A phenylalanine next to the N-terminus was the most distinctive residue of this site, an aromatic ring on a loop beside a largely hydrophobic patch of strand and helix. The target was a sequence from the 7-alpha-hydroxysteroid dehydrogenase of Enterobacteriaceae, and the binder was a 119-residue nanobody.

Target: MFNSDNLRLDGKCAIITGAGAGIGKEIAITFATAGASVVVSDINADAANHVVDEIQQLGGQAFACRCDITSEQETLCTGRLCRQ

Starting nanobody: EVQLVESGGGLVKPGGSLRLSCAASGFTFSPVVEFWFRQAPGKEREFVSAILEDGNTNYADSVKGRFTISRDNAKNSLYLQMNSLRAEDTAVYYCVTILDSGGILTPYWGQGTLVTVSS

The two are predicted to dock like this:
């Protein structure tokens, strides 16, 4: 996984699909530690919630999105969470 | 509409070289970060390399010293120079671009390009 020390995302919100596992999870955690709020989007709601818990335990901010939908619907759902 | 199109994959012998390209369209500003990932048959996708907006680069240990990521902002293109290729580098390679629009970071994925390293 790449080193995020030079990556600062304070005040940003990241919408990461497939973020309940694998590379999506790694990106979500990396962005959260870089200061972004992260919307963890995955069809597997339990996996998304676990990643949110991990991010919160690291001092980051995250929200789970359980949108099992097309990219349009997923964008609408995740955009609302970023505005919270 | 953001589109990423990978190219440059193919069949190469061990020890050979390939240069992958990812041509992007649908945006005119610099991405926050871009990645190459790969997925070998029967395996999960794995990180290969990243390049940040400021030009800083990162590599997976398995490719350090052999692969070089670079970006041409004028052509809106991302590259992966792969040297000293090995059989274990066989995979579909994907580019990922992270764009910042109004403070919202969104990843976009390409469709992948196949690299086969075989005698």
């Amino acid at each position: 996984m790449f080193n995020s020390d030079n990556l600062r995302l304070d005040g940003k919100c990241a919408i990461i699909t497939g973020a309940g596992a694998g590379i999506g999870k790694e990106i979500a955690i990396t962005f959260a530690t870089a200061g972004a709020s992260v919307v963890v989007s995955d069809i597997n709601a339990d996996a998304a919630n676990h990643v949110v818990d991990e991010i919160q335990q690291l001092g980051g901010q995250a929200f789970a999105c359980r949108c099992d939908i097309t990219s349009e619907q997923e964008t609408l759902c995740t955009g609302r969470l970023c505005r919270q | 509409e953001v589109q990423l199109v990978e190219s440059g994959g193919g069949l190469v012998k061990p020890g050979g070289s390939l240069r992958l390209s990812c041509a992007a369209s649908g945006f005119t500003f610099s991405p926050v970060v871009e990645f190459w990932f790969r997925q070998a048959p029967g395996k999960e996708r794995e990180f290969v390399s990243a390049i940040l907006e400021d030009g800083n680069t990162n590599y997976a240990d398995s490719v350090k010293g052999r692969f070089t990521i670079s970006r041409d902002n004028a052509k809106n293109s991302l590259y992966l120079q792969m040297n000293s290729l090995r059989a274990e580098d066989t995979a579909v390679y994907y580019c990922v671009t992270i764009l910042d629009s109004g403070g919202i970071l969104t990843p976009y994925w390409g469709q992948g390009t196949l690299v086969t390293v075989s005698s």

All structures and binding outcomes here were computed, and none was measured in an assay. Numbering runs sequentially along each chain. Each variant was built on, and compared with, the best design so far, called the template.

## Variant 1: N56S

For N56S, predicted affinity stayed about level, and the template was unchanged. Asparagine and serine at this CDR2 position both only grazed target N6, so there was probably little to gain or lose.

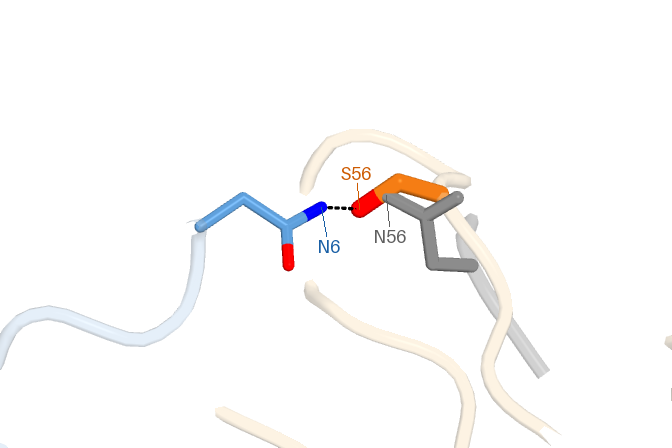
N56S near target N6, with the old side chain gray, the new one orange and target residues blue. The close-ups each come from a single predicted structure, whose polar contacts are dashed; the text goes by what most predictions agree on, which may be fewer bonds.

## Variant 2: D54H

Carrying D54H, the nanobody was predicted to bind better, and it became the template. The CDR2 aspartate had brushed target N6, while histidine made no lasting contact. The edit removed a negative charge, but the contacts did not explain the gain.

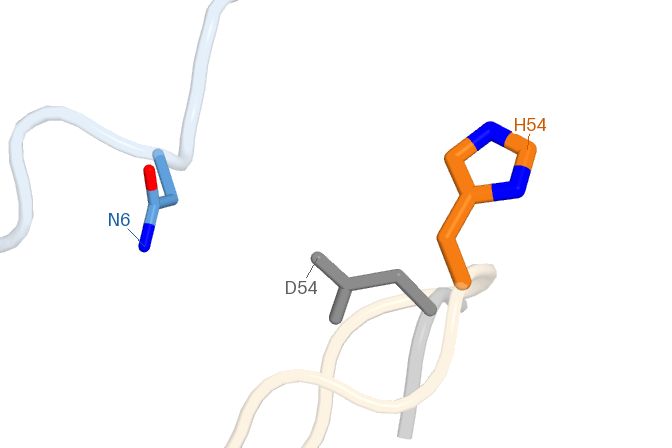
D54H beside target N6.

## Variant 3: L105M

The computed effect of L105M on binding was strongly unfavorable. This CDR3 leucine had nestled among target L9, K12, C13, A14 and F31, its backbone hydrogen-bonded to those of target C13 and I15. With methionine, the nanobody could not be placed reliably. A longer, more flexible chain may have fitted poorly where the branched leucine sat.

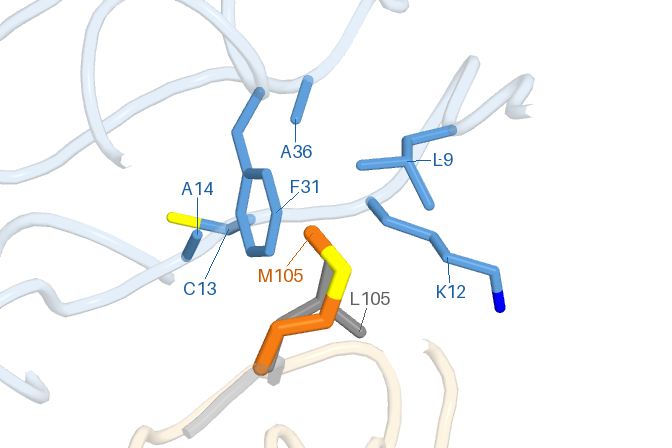
L105M among target L9, K12, C13, A14 and F31.

## Variant 4: G103Q+L105I

G103Q+L105I was a large setback for predicted binding. Both original CDR3 residues had paired with the target strand through backbone hydrogen bonds, and no trustworthy complex emerged afterward. Adding a side chain at 103 or moving the branch closer to the backbone at 105 could each have disturbed that pairing.

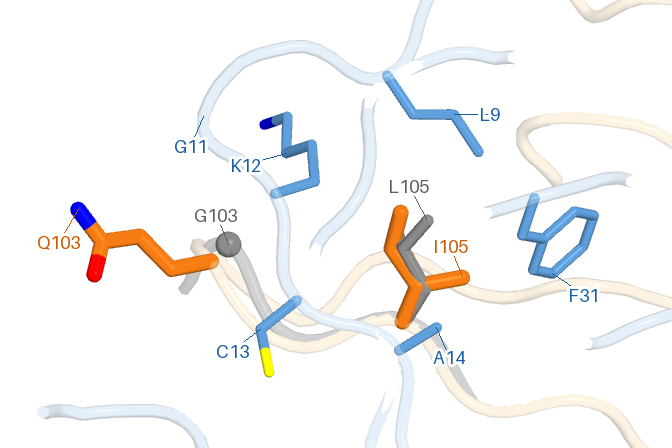
G103Q+L105I with target L9, K12, C13, A14 and F31.

## Variant 5: G103W

With G103W, modelled affinity fell sharply. The glycine had formed a backbone hydrogen bond to target C13, whereas the tryptophan variant had no dependable binding mode. The loop probably needed glycine's small size or backbone freedom to lie against the strand.

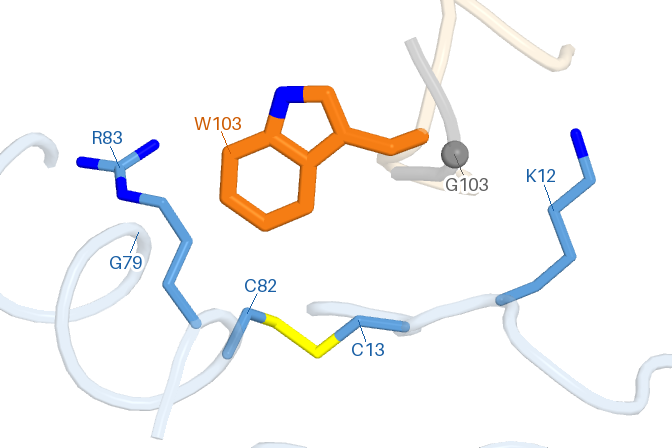
G103W near target K12, C13, C82 and R83.

## Variant 6: T106W+P107L

The nanobody bearing T106W+P107L was expected to bind far worse. In CDR3, T106 had made no steady contact, and P107 had rested on target I16. With both enlarged, the nanobody's position became uncertain. Crowding beside the paired strand was plausible, though neither edit could be blamed alone.

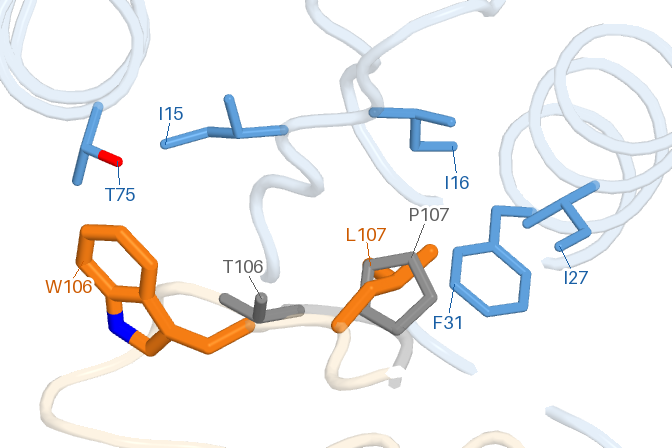
T106W+P107L with target I15, I16, I27 and F31.

## Variant 7: P107Q

P107Q had a favorable effect on predicted binding and joined the template. Proline's contact with target I16 gave way to a hydrogen bond from glutamine to target T17, while framework R45 lost touch with target I23. The amide probably suited this polar spot on a mostly hydrophobic strand, and proline itself was evidently dispensable.

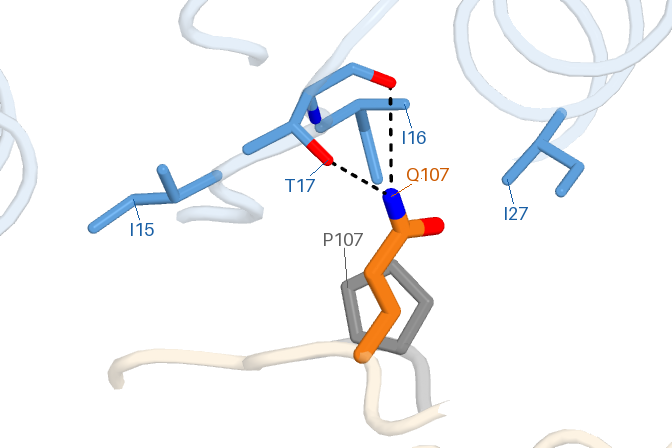
P107Q alongside target I15, I16, T17 and I27.

## Variant 8: I104W

Introduced into CDR3, I104W was a major setback for modelled binding. Isoleucine had lain against target I15 and C82, while tryptophan touched target C13 and I15. Binder L105 lost its backbone hydrogen bond to target I15, and binder Q107 its bond to target T17, suggesting that the large ring pried the loop from the strand.

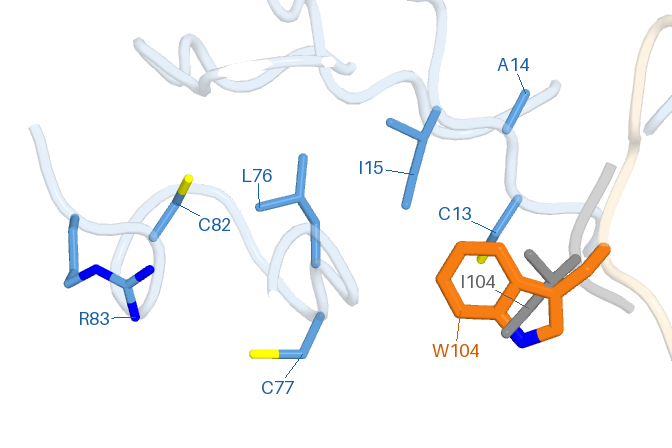
I104W with target C13, I15 and C82.

## Variant 9: F35Y+A50S

For F35Y+A50S, predicted affinity rose, and both edits were carried forward. F35 in CDR1 had touched target F2 and F31, and A50 in CDR2 had touched F2. Afterward, Y35 lay against target M1 and S50 hydrogen-bonded to its backbone. Binder N58 also reached M1, while framework F47 left F2. The new hydroxyls may have suited a chain end with exposed backbone, but this variant did not separate their contributions.

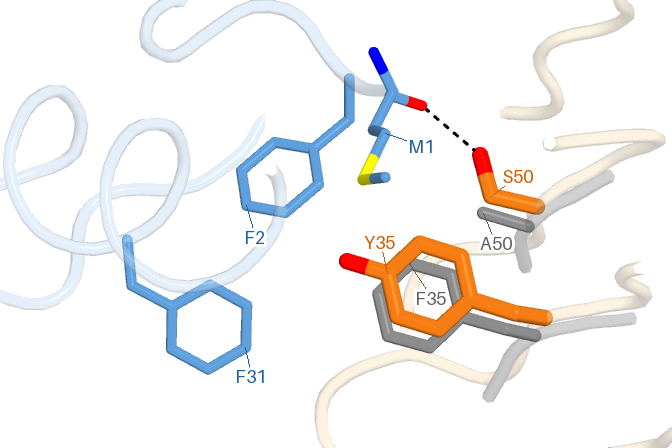
F35Y+A50S with target M1, F2 and F31.

## Variant 10: V33Y

Carrying V33Y, the nanobody was predicted to bind far worse. Both residues at this CDR1 position touched target F2 and F31, but the neighbors shifted. Binder Y35 moved from target M1 to I23 and I27, framework F37 lost target M1 and I27, and framework F47 regained target F2. The extra bulk apparently upset the arrangement around the target's N-terminus.

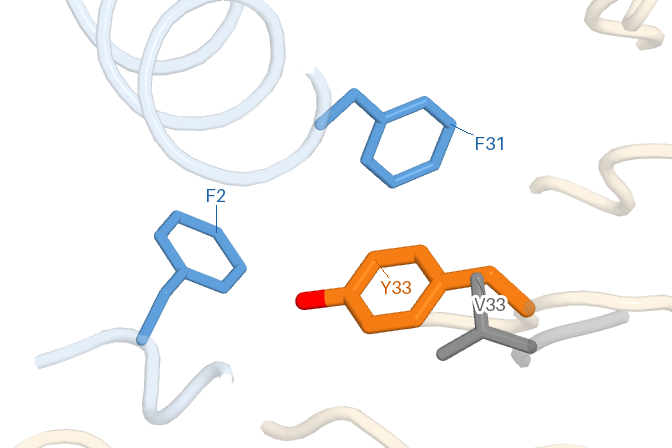
V33Y beside target F2 and F31.

## Variant 11: N58Y

N58Y had essentially no effect on computed binding and was not kept. The CDR2 tyrosine preserved asparagine's contacts with target M1 and F2, reached target N3 and hydrogen-bonded to target N6. Such added polar contacts may simply have replaced interactions with water.

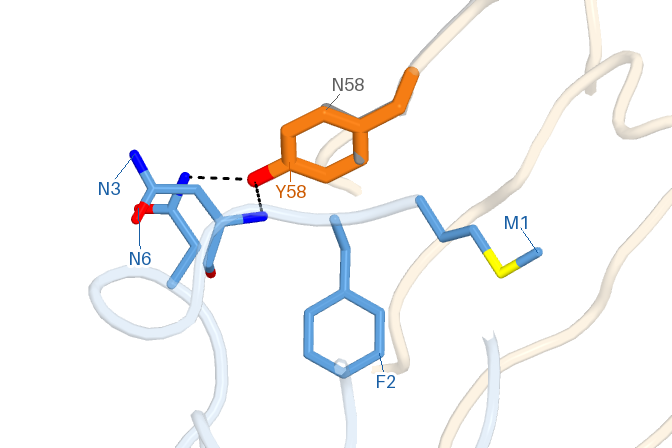
N58Y with target M1, F2, N3 and N6.

## Variant 12: L105K

L105K set predicted binding back severely. Leucine had combined side-chain packing around target L9, A14 and F31 with backbone pairing, and lysine yielded no credible placement. Burying a charge near target K12 would be costly, although the methionine result suggested that shape mattered too.

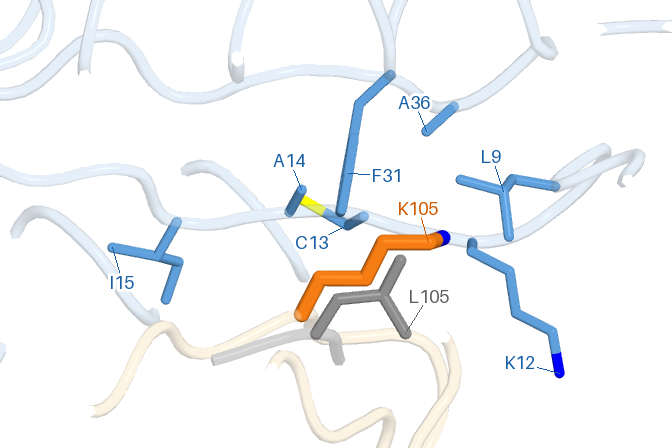
L105K laid onto the template's pose, among target L9, K12, C13, A14, I15 and F31.

## Variant 13: I98V

For I98V, expected affinity held roughly steady, so the template kept isoleucine. The shorter CDR3 side chain still reached target F31, suggesting that the extra carbon contributed little.

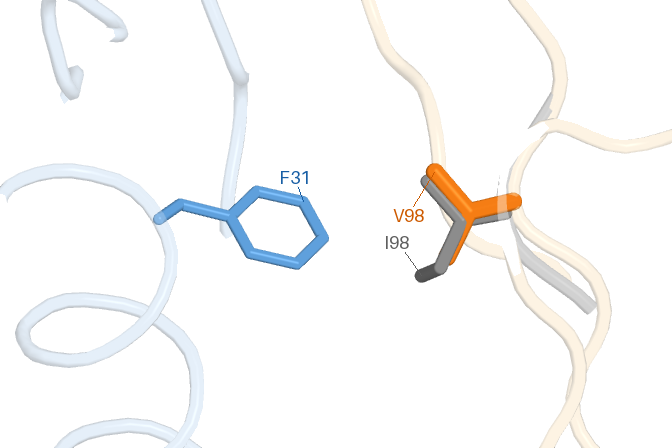
I98V next to target F31.

## Variant 14: V32Y

With V32Y, the nanobody was modelled as binding much worse. The CDR1 valine had touched target L7, and tyrosine added target L9 and a hydrogen bond to target K12. Binder H54 reached target N6 and binder Q107 bonded to the backbone of target T17, while binder N58 lost target M1. These changes, mostly gains, did not readily explain so large a drop.

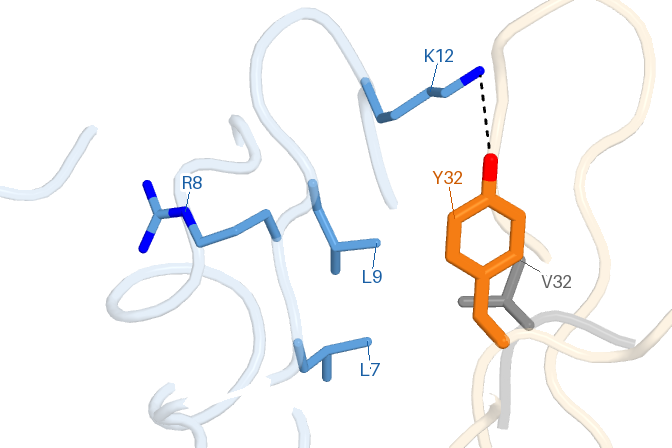
V32Y with target L7, R8, L9 and K12.

## Variant 15: L52Y+D100E

The predicted effect of L52Y+D100E on binding was very unfavorable. L52 in CDR2 had spanned target F2, N6 and L7, but tyrosine kept only L7. In CDR3, glutamate preserved aspartate's salt bridge to target K12. Binder Y35, F37 and S50 all lost target M1, though Y35 gained target I27 and Q107 bonded to the target T17 backbone. The losses pointed toward the tyrosine, but neither edit was tested alone.

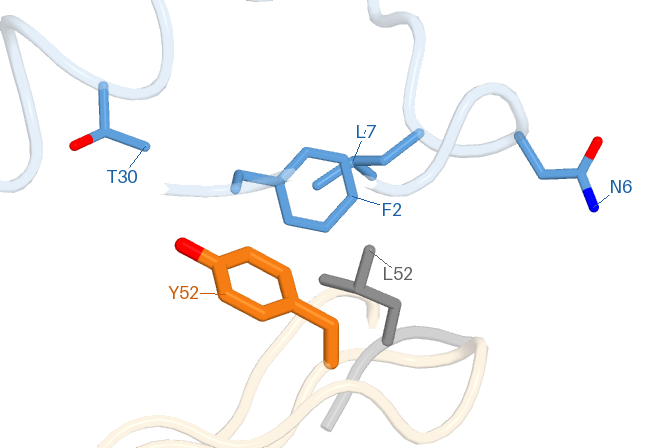
L52Y with target F2, N6, L7 and T30.

## Variant 16: Y35F

Introduced into the template, Y35F was a setback for predicted binding. Without its hydroxyl, the ring moved from target M1 to F2, and binder F37, F47 and S50 also lost their hold on M1. This isolated a benefit of tyrosine when S50 was present, probably through organizing the contacts around the target's first residue.

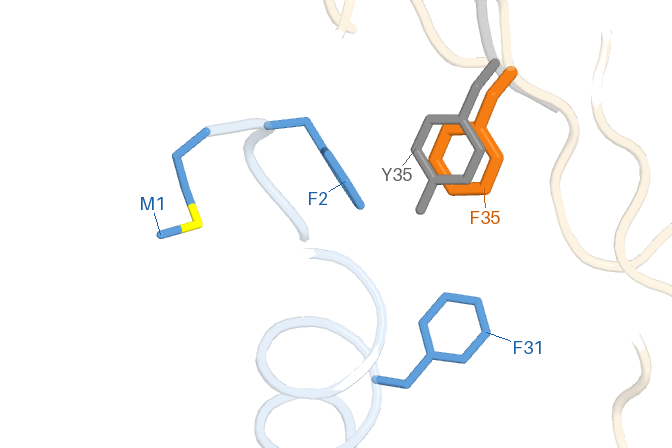
Y35F near target M1, F2 and F31.

## Variant 17: Y35Q

For Y35Q, computed affinity dropped steeply. Tyrosine had rested against target M1, whereas glutamine left the complex without a reliable arrangement. Since phenylalanine cost less, the ring seemed to be the main requirement, with the hydroxyl a further benefit.

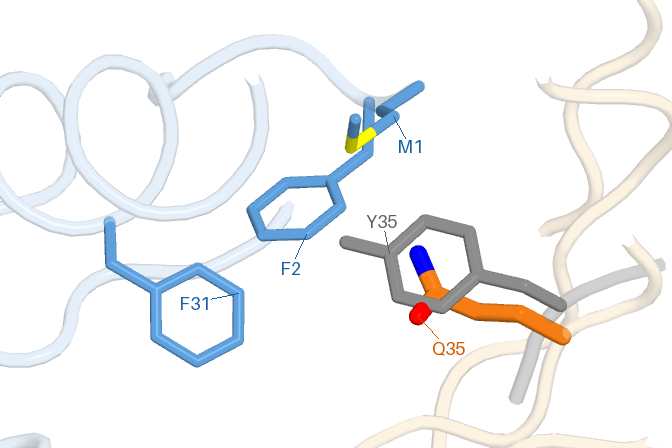
Y35Q with target M1, F2 and F31.

## The best design and what the target wants

The best design carried F35Y+A50S+D54H+P107Q. It was predicted to bind far better than the start, with a confidently modelled interface.

Final nanobody: EVQLVESGGGLVKPGGSLRLSCAASGFTFSPVVEYWFRQAPGKEREFVSSILEHGNTNYADSVKGRFTISRDNAKNSLYLQMNSLRAEDTAVYYCVTILDSGGILTQYWGQGTLVTVSS

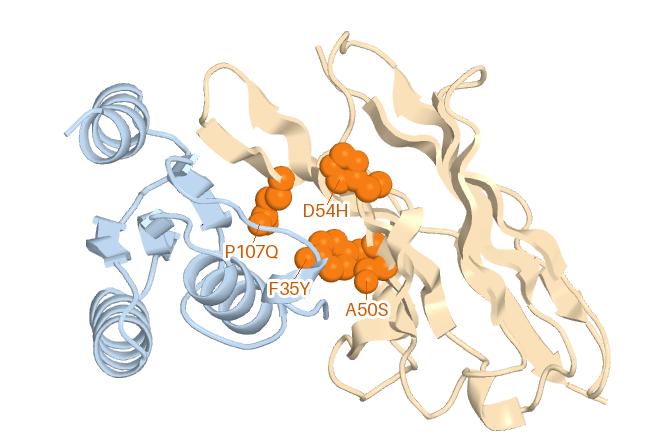
The final complex, with the target pale blue, the binder pale orange and side chains that differ from the start as orange spheres.

The predictions favored a CDR3 paired with the target strand at C13 and I15. On the binder, that meant glycine at 103, isoleucine at 104, leucine at 105 reaching toward target L9 and F31, and glutamine at 107 for target T17. An acidic residue at binder position 100 paired with target K12, though its removal was never tested.

Around target M1, F2 and L7, the predictions favored binder Y35 alongside S50, framework aromatics at 37 and 47, and aliphatic residues at 32, 33 and 52. Histidine was preferred to aspartate at 54 for unclear reasons, while 56, 58 and 98 tolerated the edits tried. The predictions argued against large aromatics at binder positions 32, 33, 103 and 104, against replacing L105, and against giving up either the ring or the hydroxyl of Y35.